Antibody substitutions at an interface with PTS system transporter subunit IIB

The target is PTS system transporter subunit IIB: MNKKIVAVCESERSLNSLKMAANDLGFDLVYEIQENDNIKNELSIYDIEDASIVLFVTSDSIESIEKIDRFIDREFYEVDPKYIIEDAKSIVSEILIDLN

The starting antibody Fv, with its heavy and light chains each numbered sequentially: VH: QVQLVQSGAEVKKPGASVKVSCKGSGYDIRYAIIHWVRQAPGQRLEWIGEIEAADGDAKYNQKFKGRVTLTVDISASTAYMELSSLRSEDTAVYYCARANSFDIYPASEIWGQGTLVTVSS VL: DVVMTQSPLSLPVTPGEPASISCRSSQSLLDSNGFIFLNWYLQKPGQSPQLLIYGVFRRASGVPDRFSGSGSGTDFTLKISRVEAEDVGVYYCMQSLQYPRTFGQGTKVEIK

Predicted starting complex, target first:
């Protein structure tokens, strides 16, 4: 079974690191970027409902994420972006271990 | 599965030292923050310190200034707490607990079973 | 040191009824990025502590949704919507903003 991760990233650097991890680990990644209170590539309700986990890769608390109520009933994980930028593959591997 | 297994109970005399081990399995210790917490009989939980395994950076409760040393052996996936110059009031159950350094909220989700240290003359 | 003060210290409960535990900190637990570092732990009789709630309201994995947390700044509350027999034990709040990390006195919840 393929795991599907939905990500809300604060930067393209974070997103690009996650894309590389998705390729290396074989999980499906659907994403949006929130910069300067703008949402790029906004996630659909279908994407969010189908996700195994929602990953917030933002430096600010989830209380400040735009349209946060889309995620109100989802399991989520809040990760410091610097660790994702540094080695997303290792970090996501640890997160996926904890889920099981 | 993720586990922390601590070394067994110790009985010590005042003035001695004790070293408690905390062996982890099922996770990458490089991303661990290991907390040490004790509980004297009938008392509240008391934080002793924490160590980030990746670089050995430790923070200590100043109450234990100079008596506590925290270390990690990454190759053995084991953290250690050494408490020196033991006193009778150090009698307590000592716990280790793990948090992930990459979490925005690195909360201690996994706890060891506890190690009773008894200090008596 | 940040002083954490819980009330009540003893809480006899009837199964099926709600319960509420208060925790107050001597200084704000809000950091400069808007994060609030307040956790709740349960220590069941004879067991190690277990994490219930982190970051004020975030339930730890496997924690039933009858447990909820709320609060701000210096005032925090843990609620159990319908107490079950397995919920007995000592509940501790803990702050993790400042060093040393500090716990409240504990609230002993028991069946009356």
């Amino acid at each position: 079974m393929n795991k599907k991760i939905v990500a809300v990233c604060e930067s393209e650097r974070s997103l690009n690191s996650l894309k590389m991890a998705a390729n290396d680990l074989g999980f499906d990644l659907v994403y949006e970027i929130q910069e300067n209170d703008n949402i790029k590539n906004e996630l659909s309700i279908y994407d969010i409902e189908d996700a195994s986990i929602v990953l917030f890769v933002t430096s600010d608390s989830i209380e400040s994420i735009e349209k946060i109520d889309r995620f109100i009933d989802r399991e989520f994980y809040e990760v410091d972006p610097k660790y994702i930028i540094e080695d997303a593959k290792s970090i996501v591997s640890e997160i996926l271990i904890d889920l099981n | 599965q993720v586990q922390l297994v601590q070394s067994g109970a110790e009985v010590k005399k005042p003035g001695a030292s004790v070293k408690v081990s905390c062996k982890g399995s099922g996770y990458d210790i490089r991303y661990a923050i290991i907390h040490w917490v004790r509980q004297a009989p009938g008392q509240r939980l008391e934080w002793i310190g924490e160590i980030e395994a990746a670089d050995g950076d430790a923070k200590y409760n100043q109450k234990f200034k100079g008596r506590v040393t925290l270390t990690v052996d990454i190759s053995a996936s084991t953290a250690y707490m050494e408490l020196s110059s033991l006193r009778s009031e150090d009698t307590a159950v000592y716990y280790c607990a793990r948090a992930n350094s990459f979490d925005i909220y690195p909360a201690s989700e996994i706890w060891g079973q506890g190690t009773l240290v008894t200090v008596s003359s | 040191d940040v002083v954490m003060t819980q009330s009540p210290l003893s809480l006899p409960v009837t199964p099926g009824e709600p319960a509420s535990i208060s925790c107050r900190s001597s200084q704000s637990l809000l950091d400069s990025n808007g994060f609030i570092f307040l956790n709740w732990y349960l220590q069941k009789p004879g067991q190690s502590p277990q994490l219930l709630i982190y970051g004020v309201f975030r339930r730890a994995s496997g924690v039933p949704d009858r447990f909820s947390g709320s609060g701000s700044g210096t005032d925090f509350t843990l609620k159990i919507s319908r107490v079950e027999a397995e919920d007995v034990g000592v509940y501790y709040c803990m702050q993790s903003l400042q060093y040393p990390r500090t716990f409240g006195q504990g609230t002993k919840v028991e069946i009356k």

All structures and outcomes described here are computational predictions, not measurements.

1. Does light p.Asn33Asp improve predicted binding over the starting template? No, it is a large regression. Light Asn33, in CDR-L1, only grazes target Ser61, and with aspartate there the antibody cannot be placed reliably. The new negative charge may be unwelcome beside target Asp60.

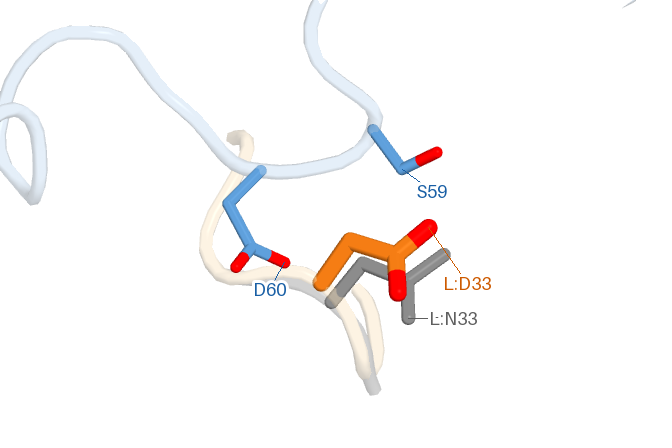
Light p.Asn33Asp is overlaid on the template's pose near target Ser59 and Asp60, with the old side chain gray, the new one orange and target residues blue. Only one of the repeated predictions is pictured each time, with dashes for its possible hydrogen bonds; the text counts only contacts that most of the models share.

2. How does heavy p.Ile104Tyr affect recognition of the target? Predicted recognition suffers badly. Heavy Ile104, in CDR-H3, makes a backbone-to-backbone hydrogen bond with target Glu78 and rests against target Glu78, Val79 and Asp80. The variant has no dependable binding arrangement, perhaps because a tyrosine ring is too bulky where the two backbones meet.

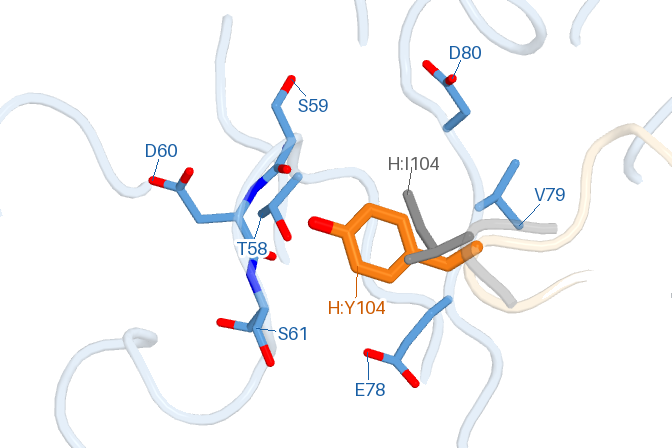
Heavy p.Ile104Tyr is overlaid on the template's pose near target Glu78, Val79 and Asp80.

3. Does heavy p.Asp28Pro help or hurt? It hurts predicted binding. Heavy Asp28, in CDR-H1, lies against target Glu94 and hydrogen-bonds to it through the backbone, despite their like charges. Proline removes that repulsion, but it also lacks a backbone NH and restricts the loop, which may cost more. The variant's own contacts are uncertain.

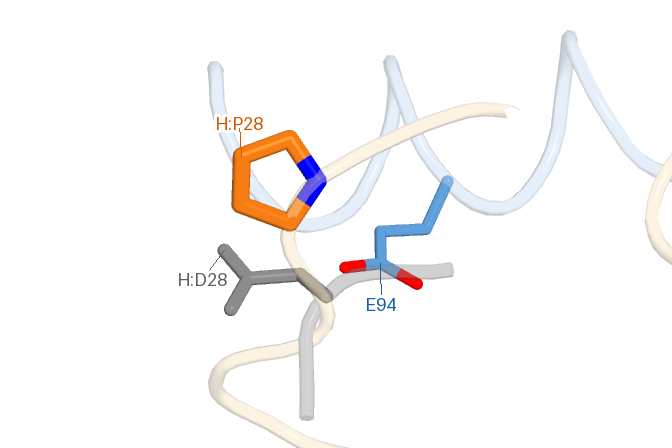
Heavy p.Asp28Pro is shown with target Glu94.

4. Is the heavy p.Tyr105Phe variant a stronger or weaker binder than the template? It is predicted to be weaker. Heavy Tyr105, in CDR-H3, just brushes target Glu78, and the variant yields no trustworthy complex. The missing hydroxyl may matter near this acidic residue, though so faint a contact explains little.

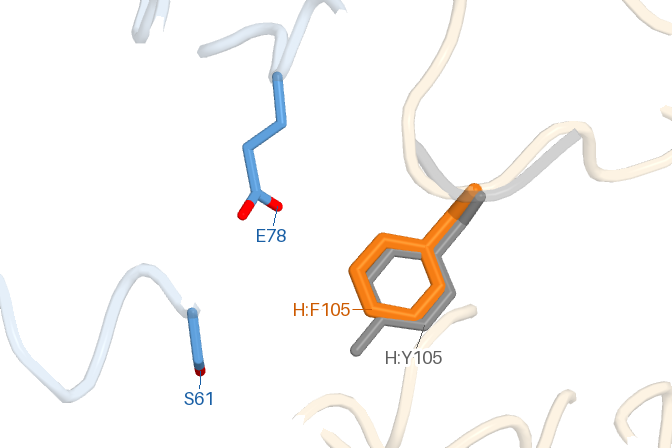
Heavy p.Tyr105Phe is shown with target Ser61 and Glu78.

5. Does light p.Arg58Gly represent an improvement? No, computed binding falls sharply. Light Arg58, in CDR-L2, forms salt bridges with target Glu63 and Glu78 and leans on target Phe76. Glycine has neither the charge nor the reach for these interactions, a likely reason the variant finds no convincing fit.

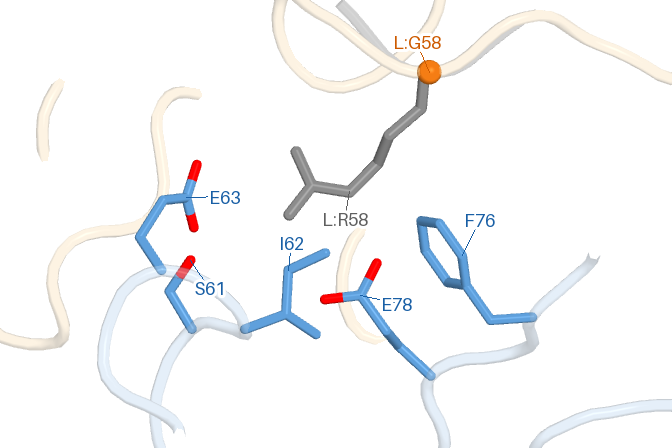
Light p.Arg58Gly is overlaid on the template's pose near target Glu63, Phe76 and Glu78.

6. What does heavy p.Ala54Arg do to recognition? Modelled recognition improves, and this variant becomes the template. Heavy Ala54, in CDR-H2, has no consistent partner, whereas arginine reaches target Glu86, on a helix, and forms a salt bridge that plausibly drives the gain. Elsewhere, heavy Tyr105 settles against target Glu78, heavy Ala107 meets target Tyr77, and the backbones of light Asn33 and target Ser61 form a hydrogen bond. In exchange, heavy Ile104 loses its contact with target Val79, and target Glu63 loses both its packing with light Phe57 and its salt bridge with light Arg58.

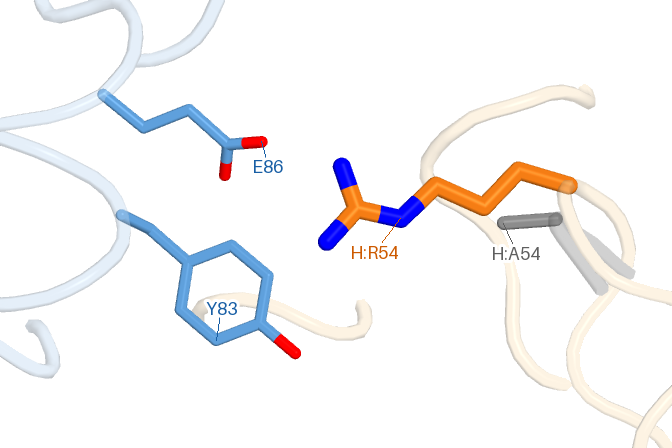
Heavy p.Ala54Arg is shown with target Tyr83 and Glu86.

7. Does light p.Tyr54Asp help or hurt? It hurts predicted binding greatly. Light Tyr54 is a framework residue in marginal contact with target Phe76, and the variant's placement is unresolved. That contact alone hardly accounts for the loss. The ring may support neighboring loops, or another carboxylate may be repelled by this acidic surface.

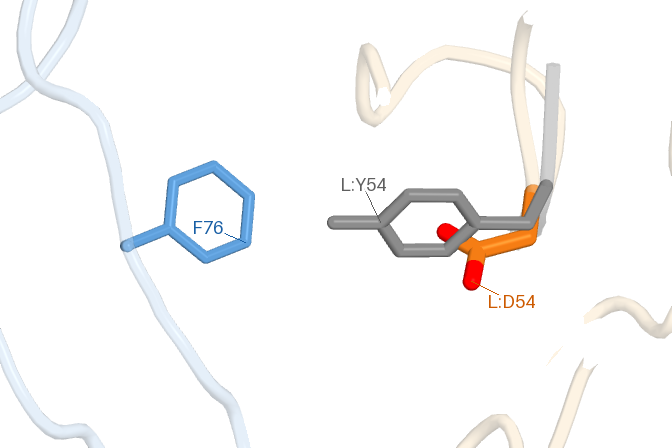
Light p.Tyr54Asp is shown with target Phe76.

8. Does heavy p.Ile104Val make a stronger or weaker binder than the template? A weaker one is expected. Valine keeps the backbone hydrogen bond and packing with target Glu78 but gives up isoleucine's contact with target Asp80. Together with the tyrosine result, this suggests a site that is particular about size, with valine too short and tyrosine too large.

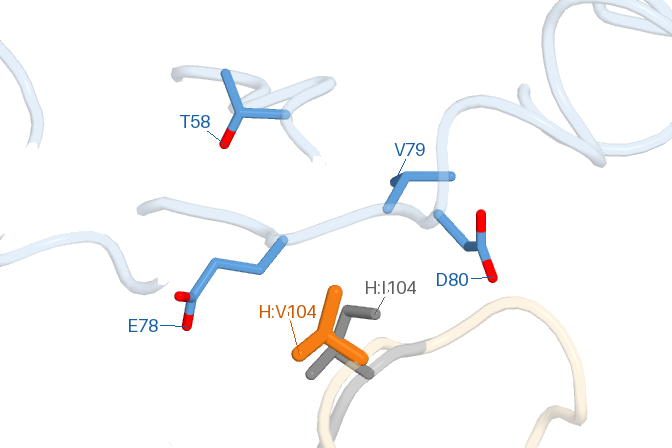
Heavy p.Ile104Val is shown with target Glu78, Val79 and Asp80.

9. Is light p.Arg58Tyr an improvement in binding? No, a large regression is predicted. In this template, light Arg58 forms a salt bridge with target Glu78, while the tyrosine variant has no reliable position on the target. Since both glycine and a large neutral ring fare poorly, the positive charge is probably what counts.

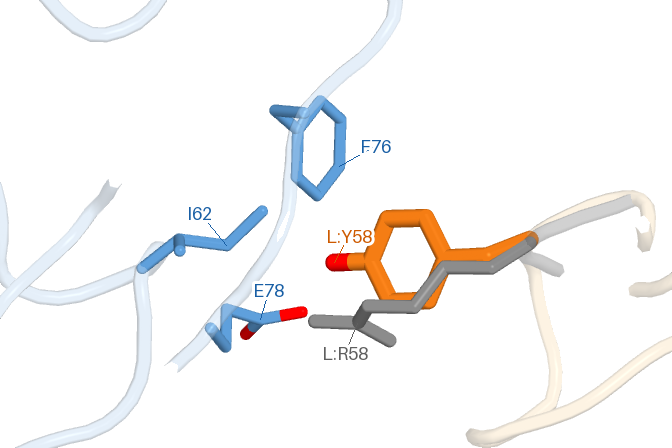
Light p.Arg58Tyr is overlaid on the template's pose near target Ile62, Phe76 and Glu78.

10. What is the effect of heavy p.Phe102Leu on recognition? Computed recognition suffers severely. Heavy Phe102, in CDR-H3, nestles among target Val79, Tyr83, Ile91, Glu94 and Ile95, and its backbone hydrogen-bonds to that of target Asp80. No clear binding mode emerges with leucine, which is hydrophobic but may not fill this largely nonpolar patch between strand and helices as a flat ring does.

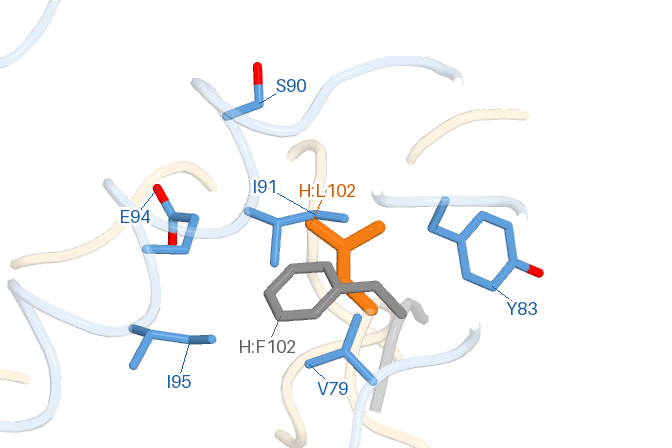
Heavy p.Phe102Leu is shown with target Val79, Tyr83, Ile91, Glu94 and Ile95.

11. Does light p.Phe35His help or hurt? It helps predicted binding greatly and joins the template. Light Phe35, in CDR-L1, lies across target Ser59, Asp60 and Ser61, while histidine in this model rests only on target Ser61. The reduced contact does not explain the gain, but a smaller, polar ring may suit this polar loop better.

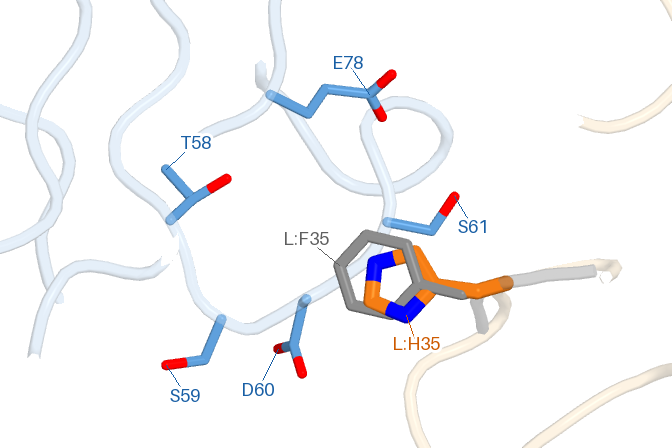
Light p.Phe35His is shown with target Ser59, Asp60 and Ser61.

12. Is the heavy p.Phe102Val variant stronger or weaker than the template? It is modelled as far weaker. Phenylalanine still covers the patch around target Tyr83, Ile91 and Ile95, whereas the valine variant cannot be positioned with confidence. As with leucine, a smaller aliphatic side chain seems unable to replace the ring.

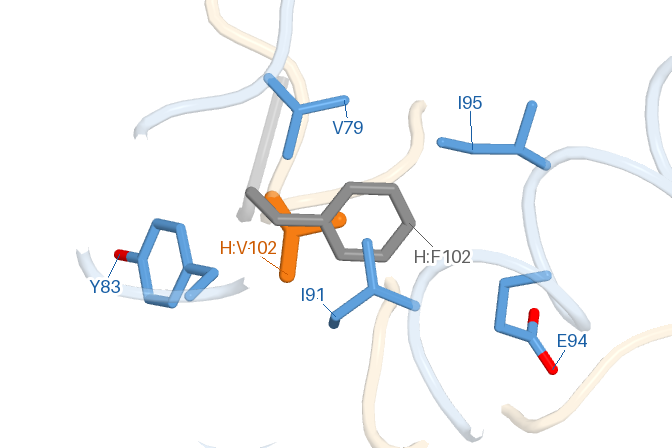
Heavy p.Phe102Val is shown with target Val79, Tyr83, Ile91, Glu94 and Ile95.

13. Does heavy p.Asp103Leu improve binding? Yes, an improvement is predicted, and the template takes on the substitution. Heavy Asp103, in CDR-H3, only skims target Glu78 and Val79. Leucine touches these lightly too, along with target Tyr77. Light Arg58 gains packing against target Glu78, while heavy Tyr31 loses a hydrogen bond to target Asp87, and heavy Phe102 and Ala107 lose contact with target Val79 and Tyr77, respectively. The benefit may come less from packing than from removing a negative charge near target Glu78.

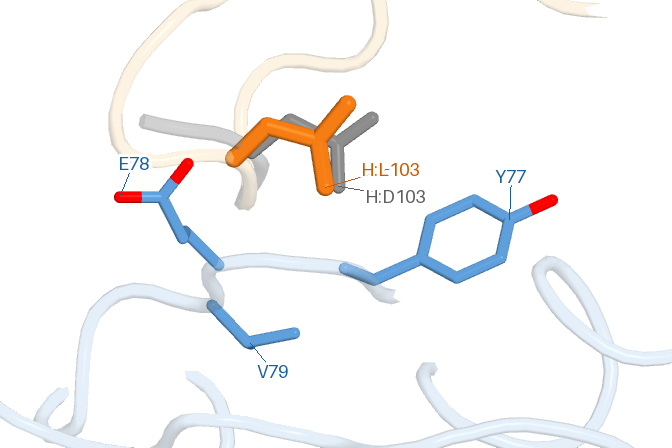
Heavy p.Asp103Leu is shown with target Tyr77, Glu78 and Val79.

14. How does recognition respond to light p.His35Tyr? It is predicted to suffer. In the current template, light His35 hydrogen-bonds to the backbone of target Ser59 and sits against target Asp60 and Ser61. Tyrosine keeps these contacts and adds hydrogen bonds to the backbones of target Asp60 and Ser61, while heavy Tyr31 regains its bond to target Asp87. The added bonds leave the decline unexplained, although histidine's advantage over both phenylalanine and tyrosine suggests that a compact ring fits best.

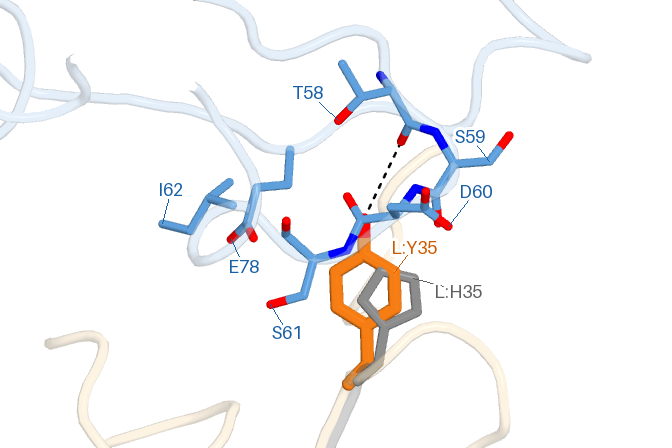
Light p.His35Tyr is shown with target Ser59, Asp60 and Ser61.

15. Is the heavy p.Ser101Ala variant a stronger or weaker binder? Neither: its predicted binding is about on par with the template, which keeps serine. Heavy Ser101, in CDR-H3, scarcely reaches target Tyr83, whereas alanine sits against the ring. Hydrogen bonds appear from heavy Tyr31 to target Asp87 and from light His35 to the backbone of target Ser61, but heavy Arg54 comes close to the like-charged target Lys82. These changes may offset one another.

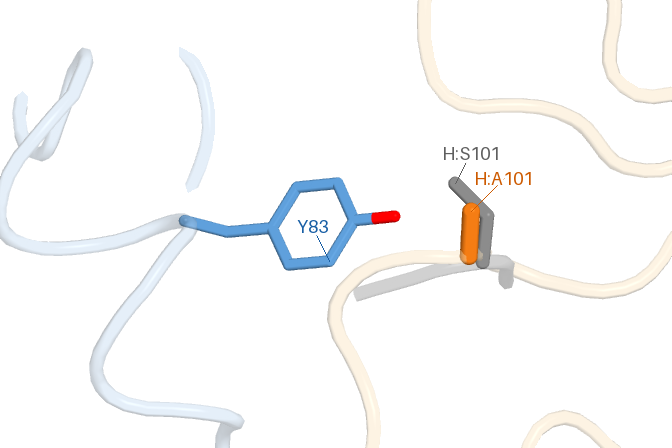
Heavy p.Ser101Ala is shown with target Tyr83.

The best design overall carries heavy p.Ala54Arg + heavy p.Asp103Leu + light p.Phe35His. Its interface is modelled with confidence, and its predicted binding is far better than that of the starting antibody.

Its sequence is: VH: QVQLVQSGAEVKKPGASVKVSCKGSGYDIRYAIIHWVRQAPGQRLEWIGEIEARDGDAKYNQKFKGRVTLTVDISASTAYMELSSLRSEDTAVYYCARANSFLIYPASEIWGQGTLVTVSS VL: DVVMTQSPLSLPVTPGEPASISCRSSQSLLDSNGHIFLNWYLQKPGQSPQLLIYGVFRRASGVPDRFSGSGSGTDFTLKISRVEAEDVGVYYCMQSLQYPRTFGQGTKVEIK

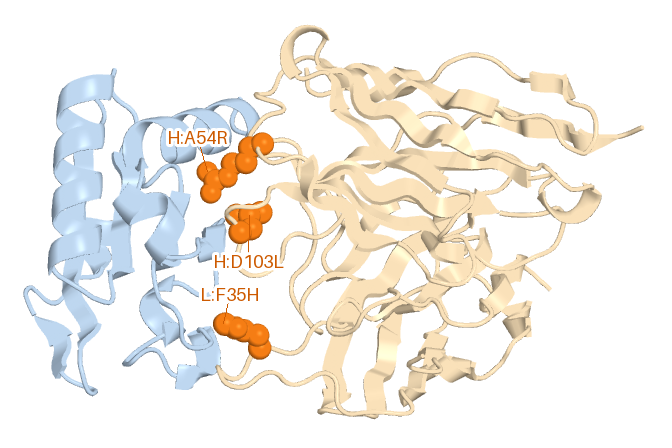
The whole final complex is shown with the target pale blue, the binder pale orange and the side chains that differ from the start as orange spheres.

Against this target, the predictions favor a CDR-H3 that pairs its backbone with target Glu78 and Asp80. It works best with phenylalanine at heavy 102, covering target Tyr83, Ile91 and Ile95, and isoleucine at heavy 104, fitting along the strand. Around this core, the models favor long, positive side chains facing glutamates: heavy Arg54 for target Glu86, and light Arg58 for target Glu63 and Glu78. They also prefer a compact polar ring, histidine, at light 35 beside the target's Ser59 to Ser61 loop, and leucine over aspartate at heavy 103. Heavy Asp28 and Tyr31 extend the contact along the helix bearing target Ser90, Ile91 and Glu94.

The same predictions argue against smaller aliphatic residues at heavy 102, valine or tyrosine at heavy 104, proline at heavy 28, and aspartate at light 33 or light 54. They also penalize losing the charge of light Arg58 or the hydroxyl of heavy Tyr105. Shape and charge appear to be better guides here than extra hydrogen bonds, which do not by themselves ensure better predicted binding.